# Substitutions in a minibinder against a bacterial protein-tyrosine-phosphatase

The target is a bacterial protein-tyrosine-phosphatase.

Target sequence: MNIIFVCYGNICRSTMAEFMMKHYVKKRGLEELYHIESAGTSRENLGDDTYYRAQQTLREHNIPYQKRRARQINQQDYEFFDYILCMDDNNLYTLKYMFNGDSFKKCHKIMSFSGSADDVADPWYTRNFEKTFEDLELGINAFLDKMEESGAHKN

Starting binder sequence: SRAEELVRRIREQPRLTPRDKERAAALIRLAGSGAGEEMTAAQLIWAHNQVALLPGIEEEVANAVADWFEERIYQK

Here is the predicted structure of the unmutated complex.
């Protein structure tokens, strides 16, 4: 199953989500069933590594991470990925605009899998990376639970 | 002053290479100068990451770098 996390800049929320989900699927024994990446809707931070405070938060929670470079999501990504998991309504609107209305219905807010209409707020503005971590943890695990219930984890 | 104190703390970092110390000092001085007022938030974020993410930097110093850059970024 091919998963891409998307936020605006690809240096905070989507990068955290990528490393967190890679860790959680490994802990669940699902690593070989998932291909996980992240990207941004913007080119504003193109080439930048994960933001220092995001890396700090991952370390505090013992989530492995590695050097990577911010990139913008493109049409090839839309065709390849099964799920495009974004953070907030602005991301979702932008993705639908970029991908001609999202006719294949690939784009979802990550918190929607927990039954919530809430956004994962941008920690750049809230200055609360711990809250972002908690929201992503809830949403990612709810996504994995829903995939389990649907039988997606069967051989 | 605060920029120069930060540069001094970086130069004292035992596990940073001389090249990394010079690059970090240059970025801090640029961001703290009149030319730094012309830097965009994105340019300041990039500069911040070049310093705070240096291999071997001690966390206490990386935190001080992040605090100093963030003050400037949030003024944009």
């Amino acid at each position: 199953m091919n998963i891409i996390f998307v936020c605006y800049g690809n240096i905070c929320r989507s990068t955290m989500a990528e490393f967190m989900m890679k860790h959680y699927v490994k802990k669940r024994g699902l690593e070989e069933l998932y291909h996980i990446e992240s990207a941004g809707t913007s080119r504003e931070n193109l080439g930048d590594d994960t933001y220092y405070r995001a890396q700090q938060t991952l370390r505090e929670h013992n989530i492995p991470y590695q050097k990577r470079r911010a990139r913008q999501i493109n049409q090839q990504d839309y065709e390849f990925f099964d799920y495009i998991l974004c953070m907030d309504d602005n991301n979702l609107y932008t993705l639908k605009y970029m991908f001609n209305g999202d006719s294949f219905k690939k784009c979802h807010k990550i918190m929607s899998f927990s039954g919530s209409a809430d956004d994962v707020a941008d920690p750049w503005y809230t200055r609360n990376f711990e809250k972002t971590f908690e929201d992503l943890e809830l949403g990612i695990n709810a996504f994995l639970d829903k995939m389990e219930e649907s039988g997606a984890h069967k051989n | 002053s605060r920029a120069e104190e930060l540069v001094r703390r970086i130069r004292e970092q035992p596990r940073l290479t001389p090249r990394d110390k010079e690059r970090a000092a240059a970025l801090i001085r640029l961001a703290g100068s009149g030319a730094g007022e012309e830097m965009t938030a994105a340019q300041l974020i990039w500069a911040h990451n070049q310093v705070a993410l240096l291999p071997g930097i001690e966390e206490e110093v990386a935190n001080a770098v992040a605090d100093w850059f963030e003050e400037r970024i949030y003024q944009k």

All structures and binding outcomes described here are computed predictions, and none has been measured.

## Mutant 1

Problem: The starting binder is the first reference, the design a mutant must beat. What happens with Glu70→Asp in its helix 5?

Solution: The substitution is predicted to be harmful. Binder Glu70 hydrogen-bonds to target Tyr51 and lies against target Arg53, forming a salt bridge. With Asp, the binder cannot be placed reliably. Asp keeps the charge but is one carbon shorter, which suggests that reach matters here.

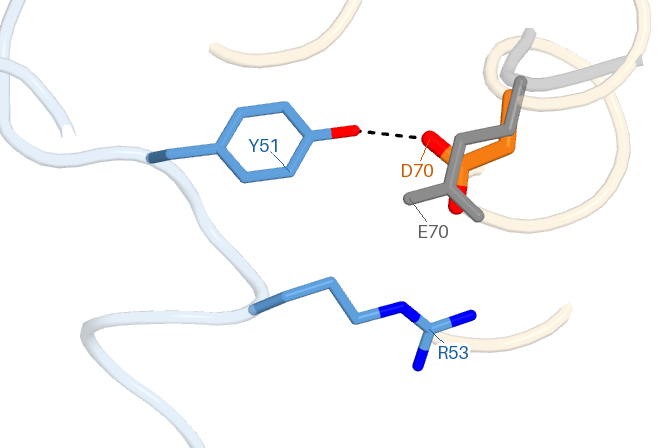
Glu70→Asp, with the old side chain in gray, the new one in orange, and target Tyr51 and Arg53 in blue. Dashes in these pictures mark polar contacts in a single prediction; only those that persist from model to model count as bonds in the text.

## Mutant 2

Problem: How does the binder fare with Ala66→Gln and Asp67→Glu, neighbors in helix 5?

Solution: The pair is predicted to be very harmful. In the reference, Ala66 rests against target Tyr52 and Asp67 forms a salt bridge with target Arg53. The mutant has no dependable binding arrangement. Longer side chains may crowd this patch, but their separate effects are unknown.

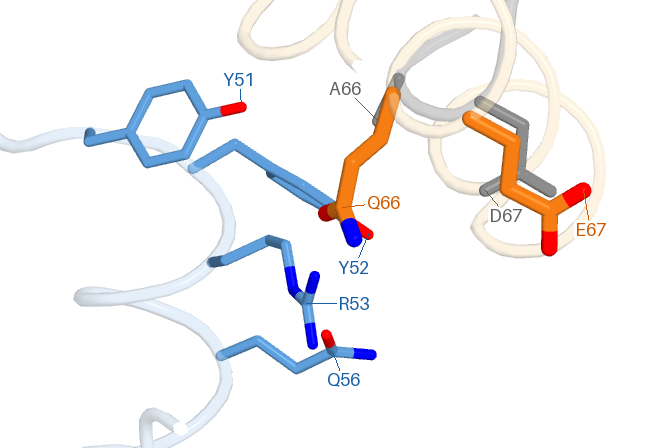
Ala66→Gln and Asp67→Glu beside target Tyr51, Tyr52, Arg53 and Gln56.

## Mutant 3

Problem: What follows from combining Ile45→Leu in helix 4 with Glu59→Asp in helix 5?

Solution: Together they are predicted to be strongly harmful. Binder Ile45 contacts the rings of target Tyr51 and Trp124, while binder Glu59 hydrogen-bonds to target Gln56. The new contacts are uncertain. Leu moves a branch point and Asp shortens a polar side chain, so either could spoil the fit.

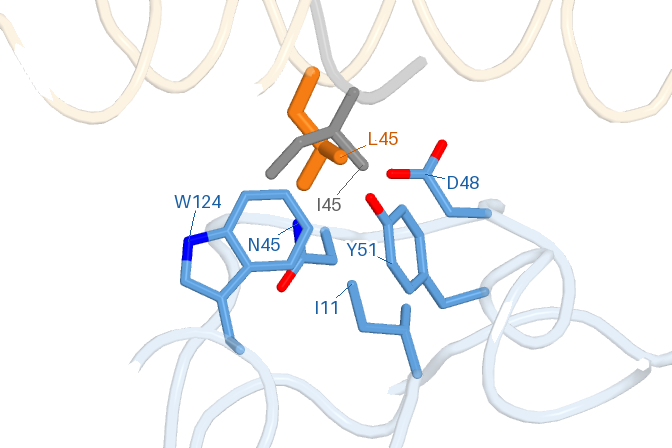
Ile45→Leu among target Ile11, Asn45, Asp48, Tyr51 and Trp124.

## Mutant 4

Problem: Asn63→Asp puts a negative charge in helix 5. What is the effect?

Solution: It is predicted to be harmless, and the reference stays. Like Asn, the new Asp hydrogen-bonds to target Tyr52 and Gln56, probably because the two are similar in shape. It also adds a salt bridge to target Arg53, showing that an extra contact need not improve a design.

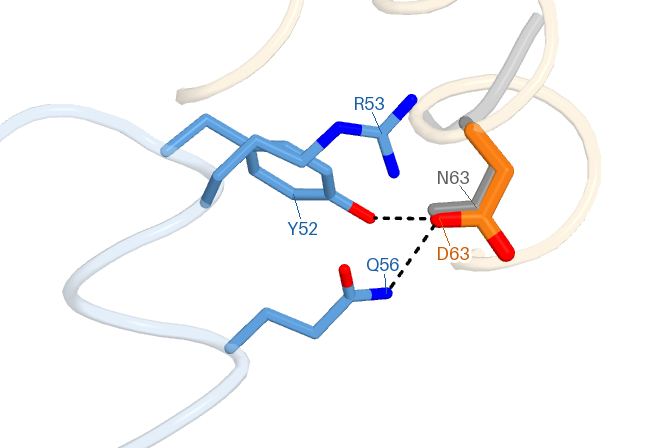
Asn63→Asp with target Tyr52, Arg53 and Gln56.

## Mutant 5

Problem: How do Ala62→Tyr and Asp67→Glu, both in helix 5, affect the design?

Solution: This combination is predicted to be severely harmful. The reference sets Ala62 against target Tyr52 and pairs Asp67 with target Arg53, whereas the mutant yields no trustworthy complex. A large ring may not fit where a methyl group does. Asp67→Glu, shared with mutant 2, could also be responsible.

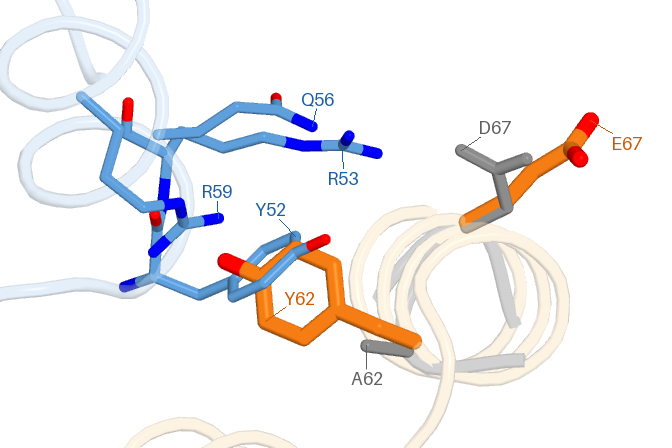
Ala62→Tyr and Asp67→Glu, overlaid on the reference pose, with target Tyr52, Arg53, Gln56 and Arg59.

## Mutant 6

Problem: Arg19→Glu reverses a charge in helix 2. How does the mutant compare?

Solution: The reversal is predicted to be helpful, and this mutant becomes the reference. Neither Arg nor Glu here touches the target consistently, although binder Asn49 now rests against target Tyr51. Direct contacts at position 19 do not explain the gain; an effect on overall charge or the binder's fold is possible.

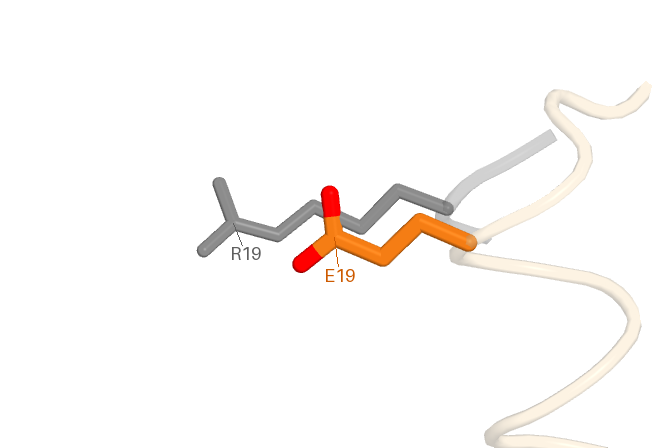
Arg19→Glu, with no target residue near enough to draw.

## Mutant 7

Problem: With Glu19 carried forward, what does Glu59→Asp in helix 5 do by itself?

Solution: Alone, it is predicted to be harmful. Binder Glu59 reaches target Gln56 with a hydrogen bond, but the Asp mutant has no clear placement. The shorter acid may fail to span the gap, which could also account for part of the loss in mutant 3.

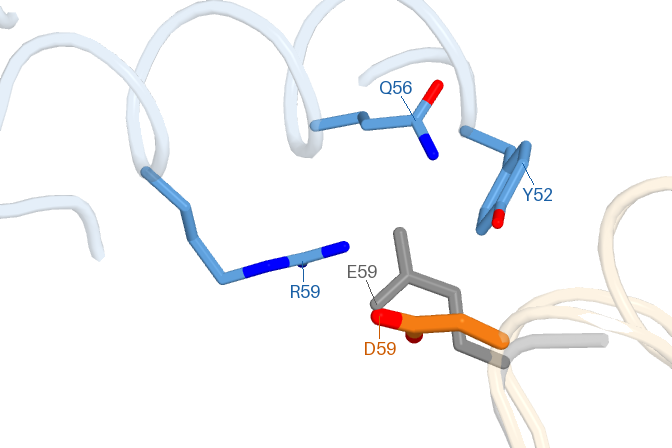
Glu59→Asp near target Tyr52, Gln56 and Arg59.

## Mutant 8

Problem: What results from Glu59→Leu together with Tyr74→Phe, toward opposite ends of helix 5?

Solution: The two are predicted to be very harmful. In the reference, Glu59 bonds to target Gln56, while Tyr74 hydrogen-bonds to the backbone of target Trp124 and lies against target Trp124 and Arg127. The mutant's position is unresolved. Neither new side chain can form those hydrogen bonds, a plausible cause, though the blame cannot be divided.

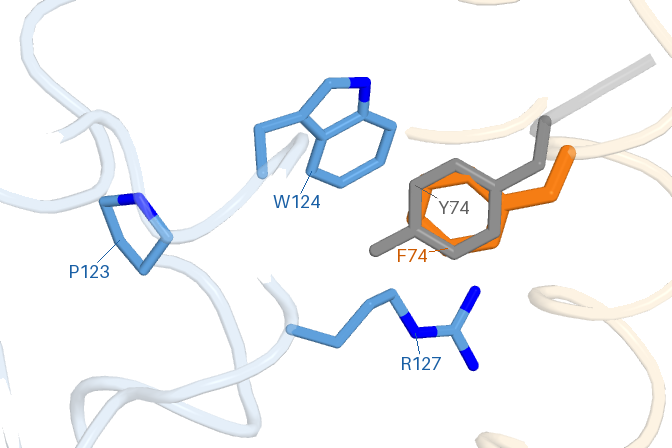
Tyr74→Phe beside target Pro123, Trp124 and Arg127.

## Mutant 9

Problem: What if the same positions receive Glu59→Thr and Tyr74→Trp?

Solution: This pairing is predicted to be harmful, though less so than the previous one. The complex is too uncertain to show whether the old contacts with target Gln56, Trp124 and Arg127 survive. Thr may be too short to replace Glu, and Trp may need more room than Tyr.

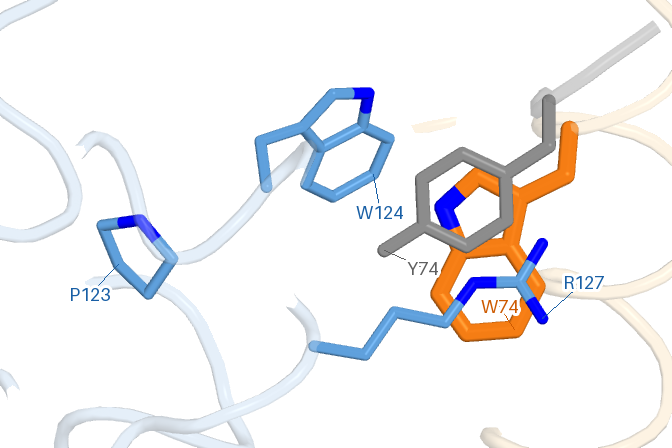
Tyr74→Trp with target Pro123, Trp124 and Arg127.

## Mutant 10

Problem: Glu70→Val places a branched hydrophobic residue in helix 5. What is the outcome?

Solution: Val is predicted to be strongly harmful. It can supply neither Glu70's hydrogen bond to target Tyr51 nor its salt bridge to target Arg53, and no convincing complex emerges. Taken with the milder loss for Asp, this suggests that both charge and length count.

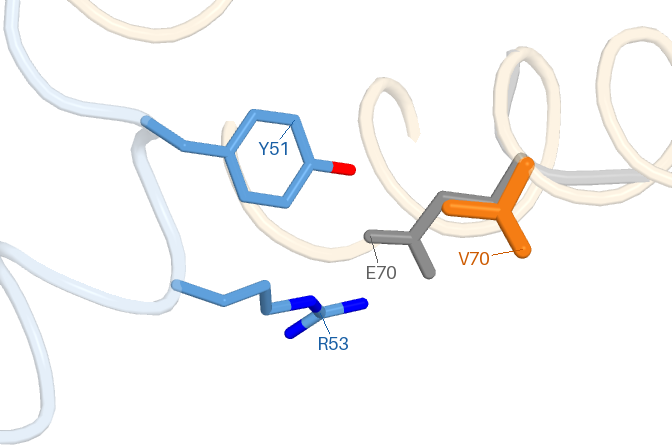
Glu70→Val, superimposed on the reference pose, with target Tyr51 and Arg53.

## Mutant 11

Problem: How does the design respond to Ala47→Ser and His48→Leu, adjacent in helix 4?

Solution: The pair is predicted to be very helpful, and both join Glu19 in the new reference. Binder position 47 makes no lasting target contact as Ala or Ser. Binder His48 touches target Tyr51 and Tyr52, whereas Leu48 touches only Tyr51. Next door, binder Asn49 gains a hydrogen bond to the backbone of target Thr50. Nonpolar Leu may suit the tyrosine ring and let Asn49 settle against the loop, but neither substitution is tested alone.

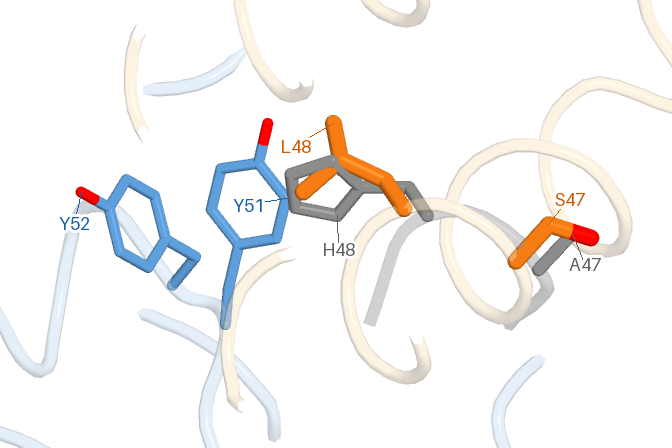
His48→Leu and Ala47→Ser with target Tyr51 and Tyr52.

## Mutant 12

Problem: Starting from this reference, what does Ala66→Glu in helix 5 bring?

Solution: It is predicted to be severely harmful. The methyl group of Ala66 sits against target Tyr52, and with Glu the binder finds no reliable position. A long, charged side chain probably fits poorly so close to the ring and is costly to shield from water.

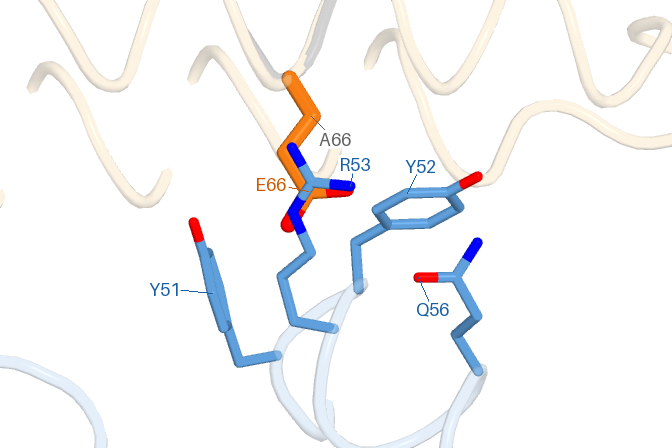
Ala66→Glu, overlaid on the reference pose, near target Tyr51, Tyr52, Arg53 and Gln56.

## Mutant 13

Problem: What is the effect of Asn49→Arg in helix 4?

Solution: Arg here is predicted to be very harmful. Binder Asn49 hydrogen-bonds to the backbone of target Asp49, Thr50 and Tyr52 and leans on target Tyr51. No contacts can be assigned confidently to Arg. A compact amide both donates and accepts hydrogen bonds, so the much longer, donor-only Arg side chain probably cannot match this backbone.

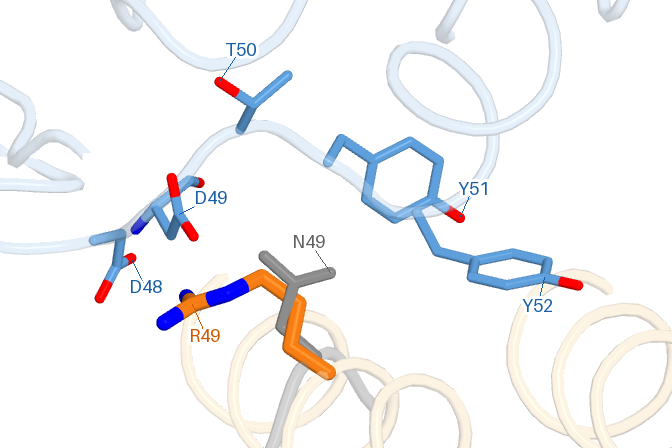
Asn49→Arg beside the target stretch from Asp48 to Tyr52.

## Mutant 14

Problem: Helix 4 receives Ala42→Glu and Ala52→Leu. How does it fare?

Solution: These substitutions are predicted to be strongly harmful together. Binder Ala42 touches target Glu44, and binder Ala52 touches target Tyr52; the mutant's arrangement is uncertain. Repulsion between the glutamates, crowding of the tyrosine by Leu, or both could explain the loss.

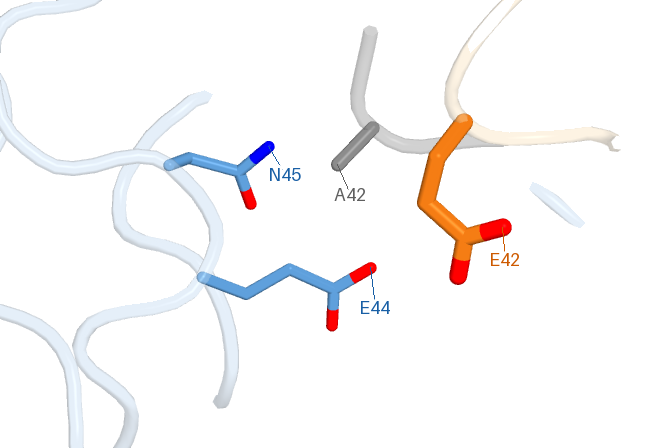
Ala42→Glu with target Glu44 and Asn45.

## Mutant 15

Problem: What happens when helix 5 carries Glu59→Arg and Ala66→Met?

Solution: The combination is predicted to be very harmful. Binder position 59 gives up its hydrogen bond to target Gln56, and its new Arg lies against the target's own Arg59, bringing positive charges together. Binder Met66 keeps Ala's contact with target Tyr52 and also reaches target Arg53, while binder Leu53 loses touch with target Gln55. Repulsion is a likely contributor, though Met's bulk may matter too.

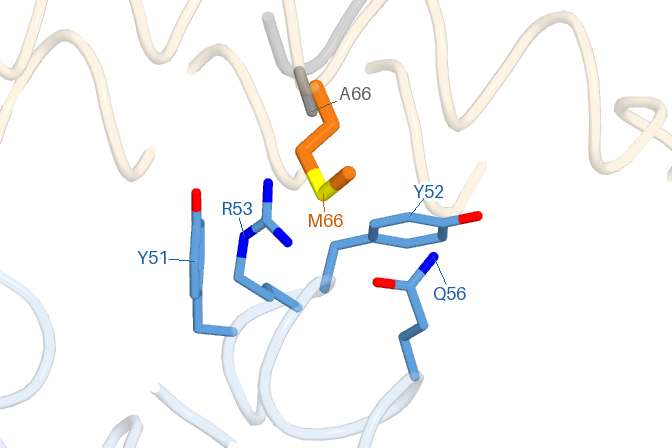
Ala66→Met among target Tyr51, Tyr52, Arg53 and Gln56.

## Mutant 16

Problem: Trp68→Phe gives helix 5 a smaller aromatic residue. What follows?

Solution: The exchange is predicted to be harmless, and it is not carried forward. Neither ring makes steady contact with the target, which may explain the tolerance. Elsewhere, binder Glu70 gains packing against target Arg53, while binder Tyr74 loses its hydrogen bond to the backbone of target Trp124.

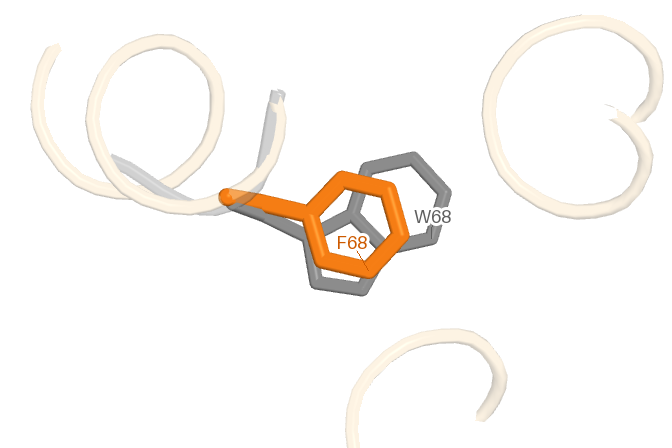
Trp68→Phe, with no target residue within drawing distance.

## Mutant 17

Problem: How do Ala52→Lys in helix 4 and Ala66→Val in helix 5 act together?

Solution: They are predicted to be severely harmful. Both binder alanines lie against target Tyr52, and enlarging them leaves no credible bound arrangement. The result fits the idea that space around this ring is tight, without showing which substitution costs more.

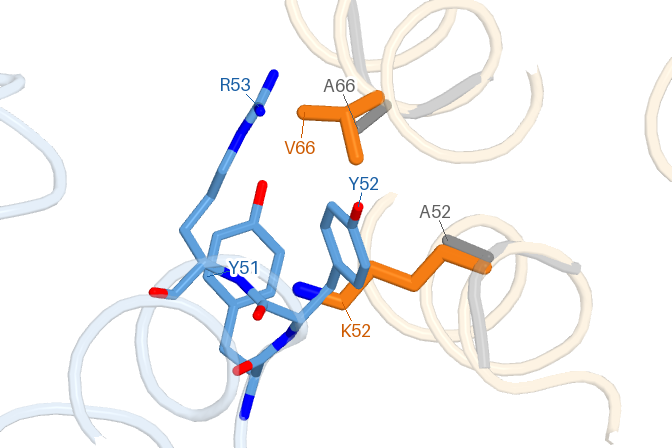
Ala66→Val and Ala52→Lys, superimposed on the reference pose, with target Tyr51, Tyr52 and Arg53.

## Mutant 18

Problem: What does Tyr74→Met in helix 5 do?

Solution: Met is predicted to be harmless, leaving the reference unchanged. It lacks Tyr74's hydrogen bond to the backbone of target Trp124 and only grazes target Trp124 and Arg127, while binder Glu70 gains packing against target Arg53. Tyr74's contacts therefore seem dispensable here, hinting that losing binder Glu59 matters in mutants 8 and 9, although those use an earlier reference.

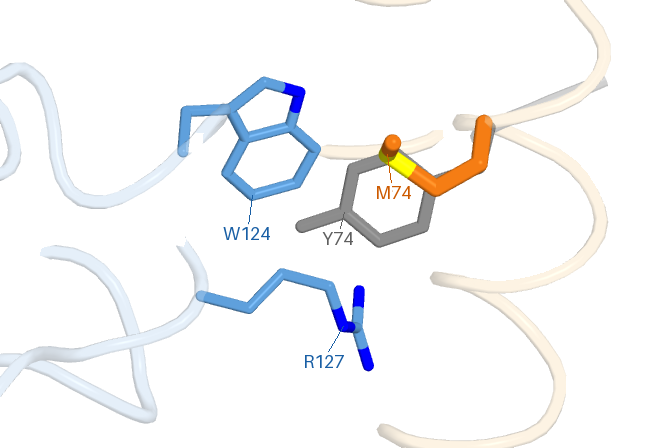
Tyr74→Met beside target Trp124 and Arg127.

## The best design and what the target wants

Mutant 11 is the best design overall. It carries Arg19→Glu, Ala47→Ser and His48→Leu, and is predicted to be far better than the start.

Final binder sequence: SRAEELVRRIREQPRLTPEDKERAAALIRLAGSGAGEEMTAAQLIWSLNQVALLPGIEEEVANAVADWFEERIYQK

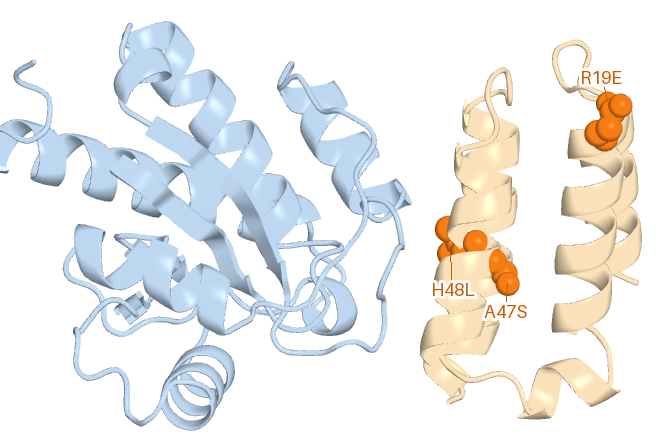
The whole final complex, with the target in pale blue, the binder in pale orange and the side chains that differ from the start as orange spheres.

The predictions favor a binder whose helices 4 and 5 fit closely around target Tyr51 and Tyr52. Hydrophobic binder residues Ile45 and Leu48 cover Tyr51, with Leu48 favored in the company of Ser47, and binder Ile45 and Ile73 meet target Trp124. Around target Tyr52, small side chains are favored at binder positions 52, 62 and 66, though only 66 is tested alone.

The favored polar residues on the binder are Asn49 for the target backbone, Glu59 for target Gln56, and Glu70 for target Tyr51 and Arg53, with binder Asp67 also pairing with that arginine. Binder position 63 accepts Asn or Asp, 68 accepts Trp or Phe, and 74 accepts Tyr or Met. Away from the interface, Glu is preferred to Arg at 19.

The predictions argue against enlarging the alanines around target Tyr52, shortening or removing the acids at binder positions 59 and 70, and replacing binder Asn49 with Arg. Less certainly, they also disfavor placing like charges beside target Glu44 or Arg59.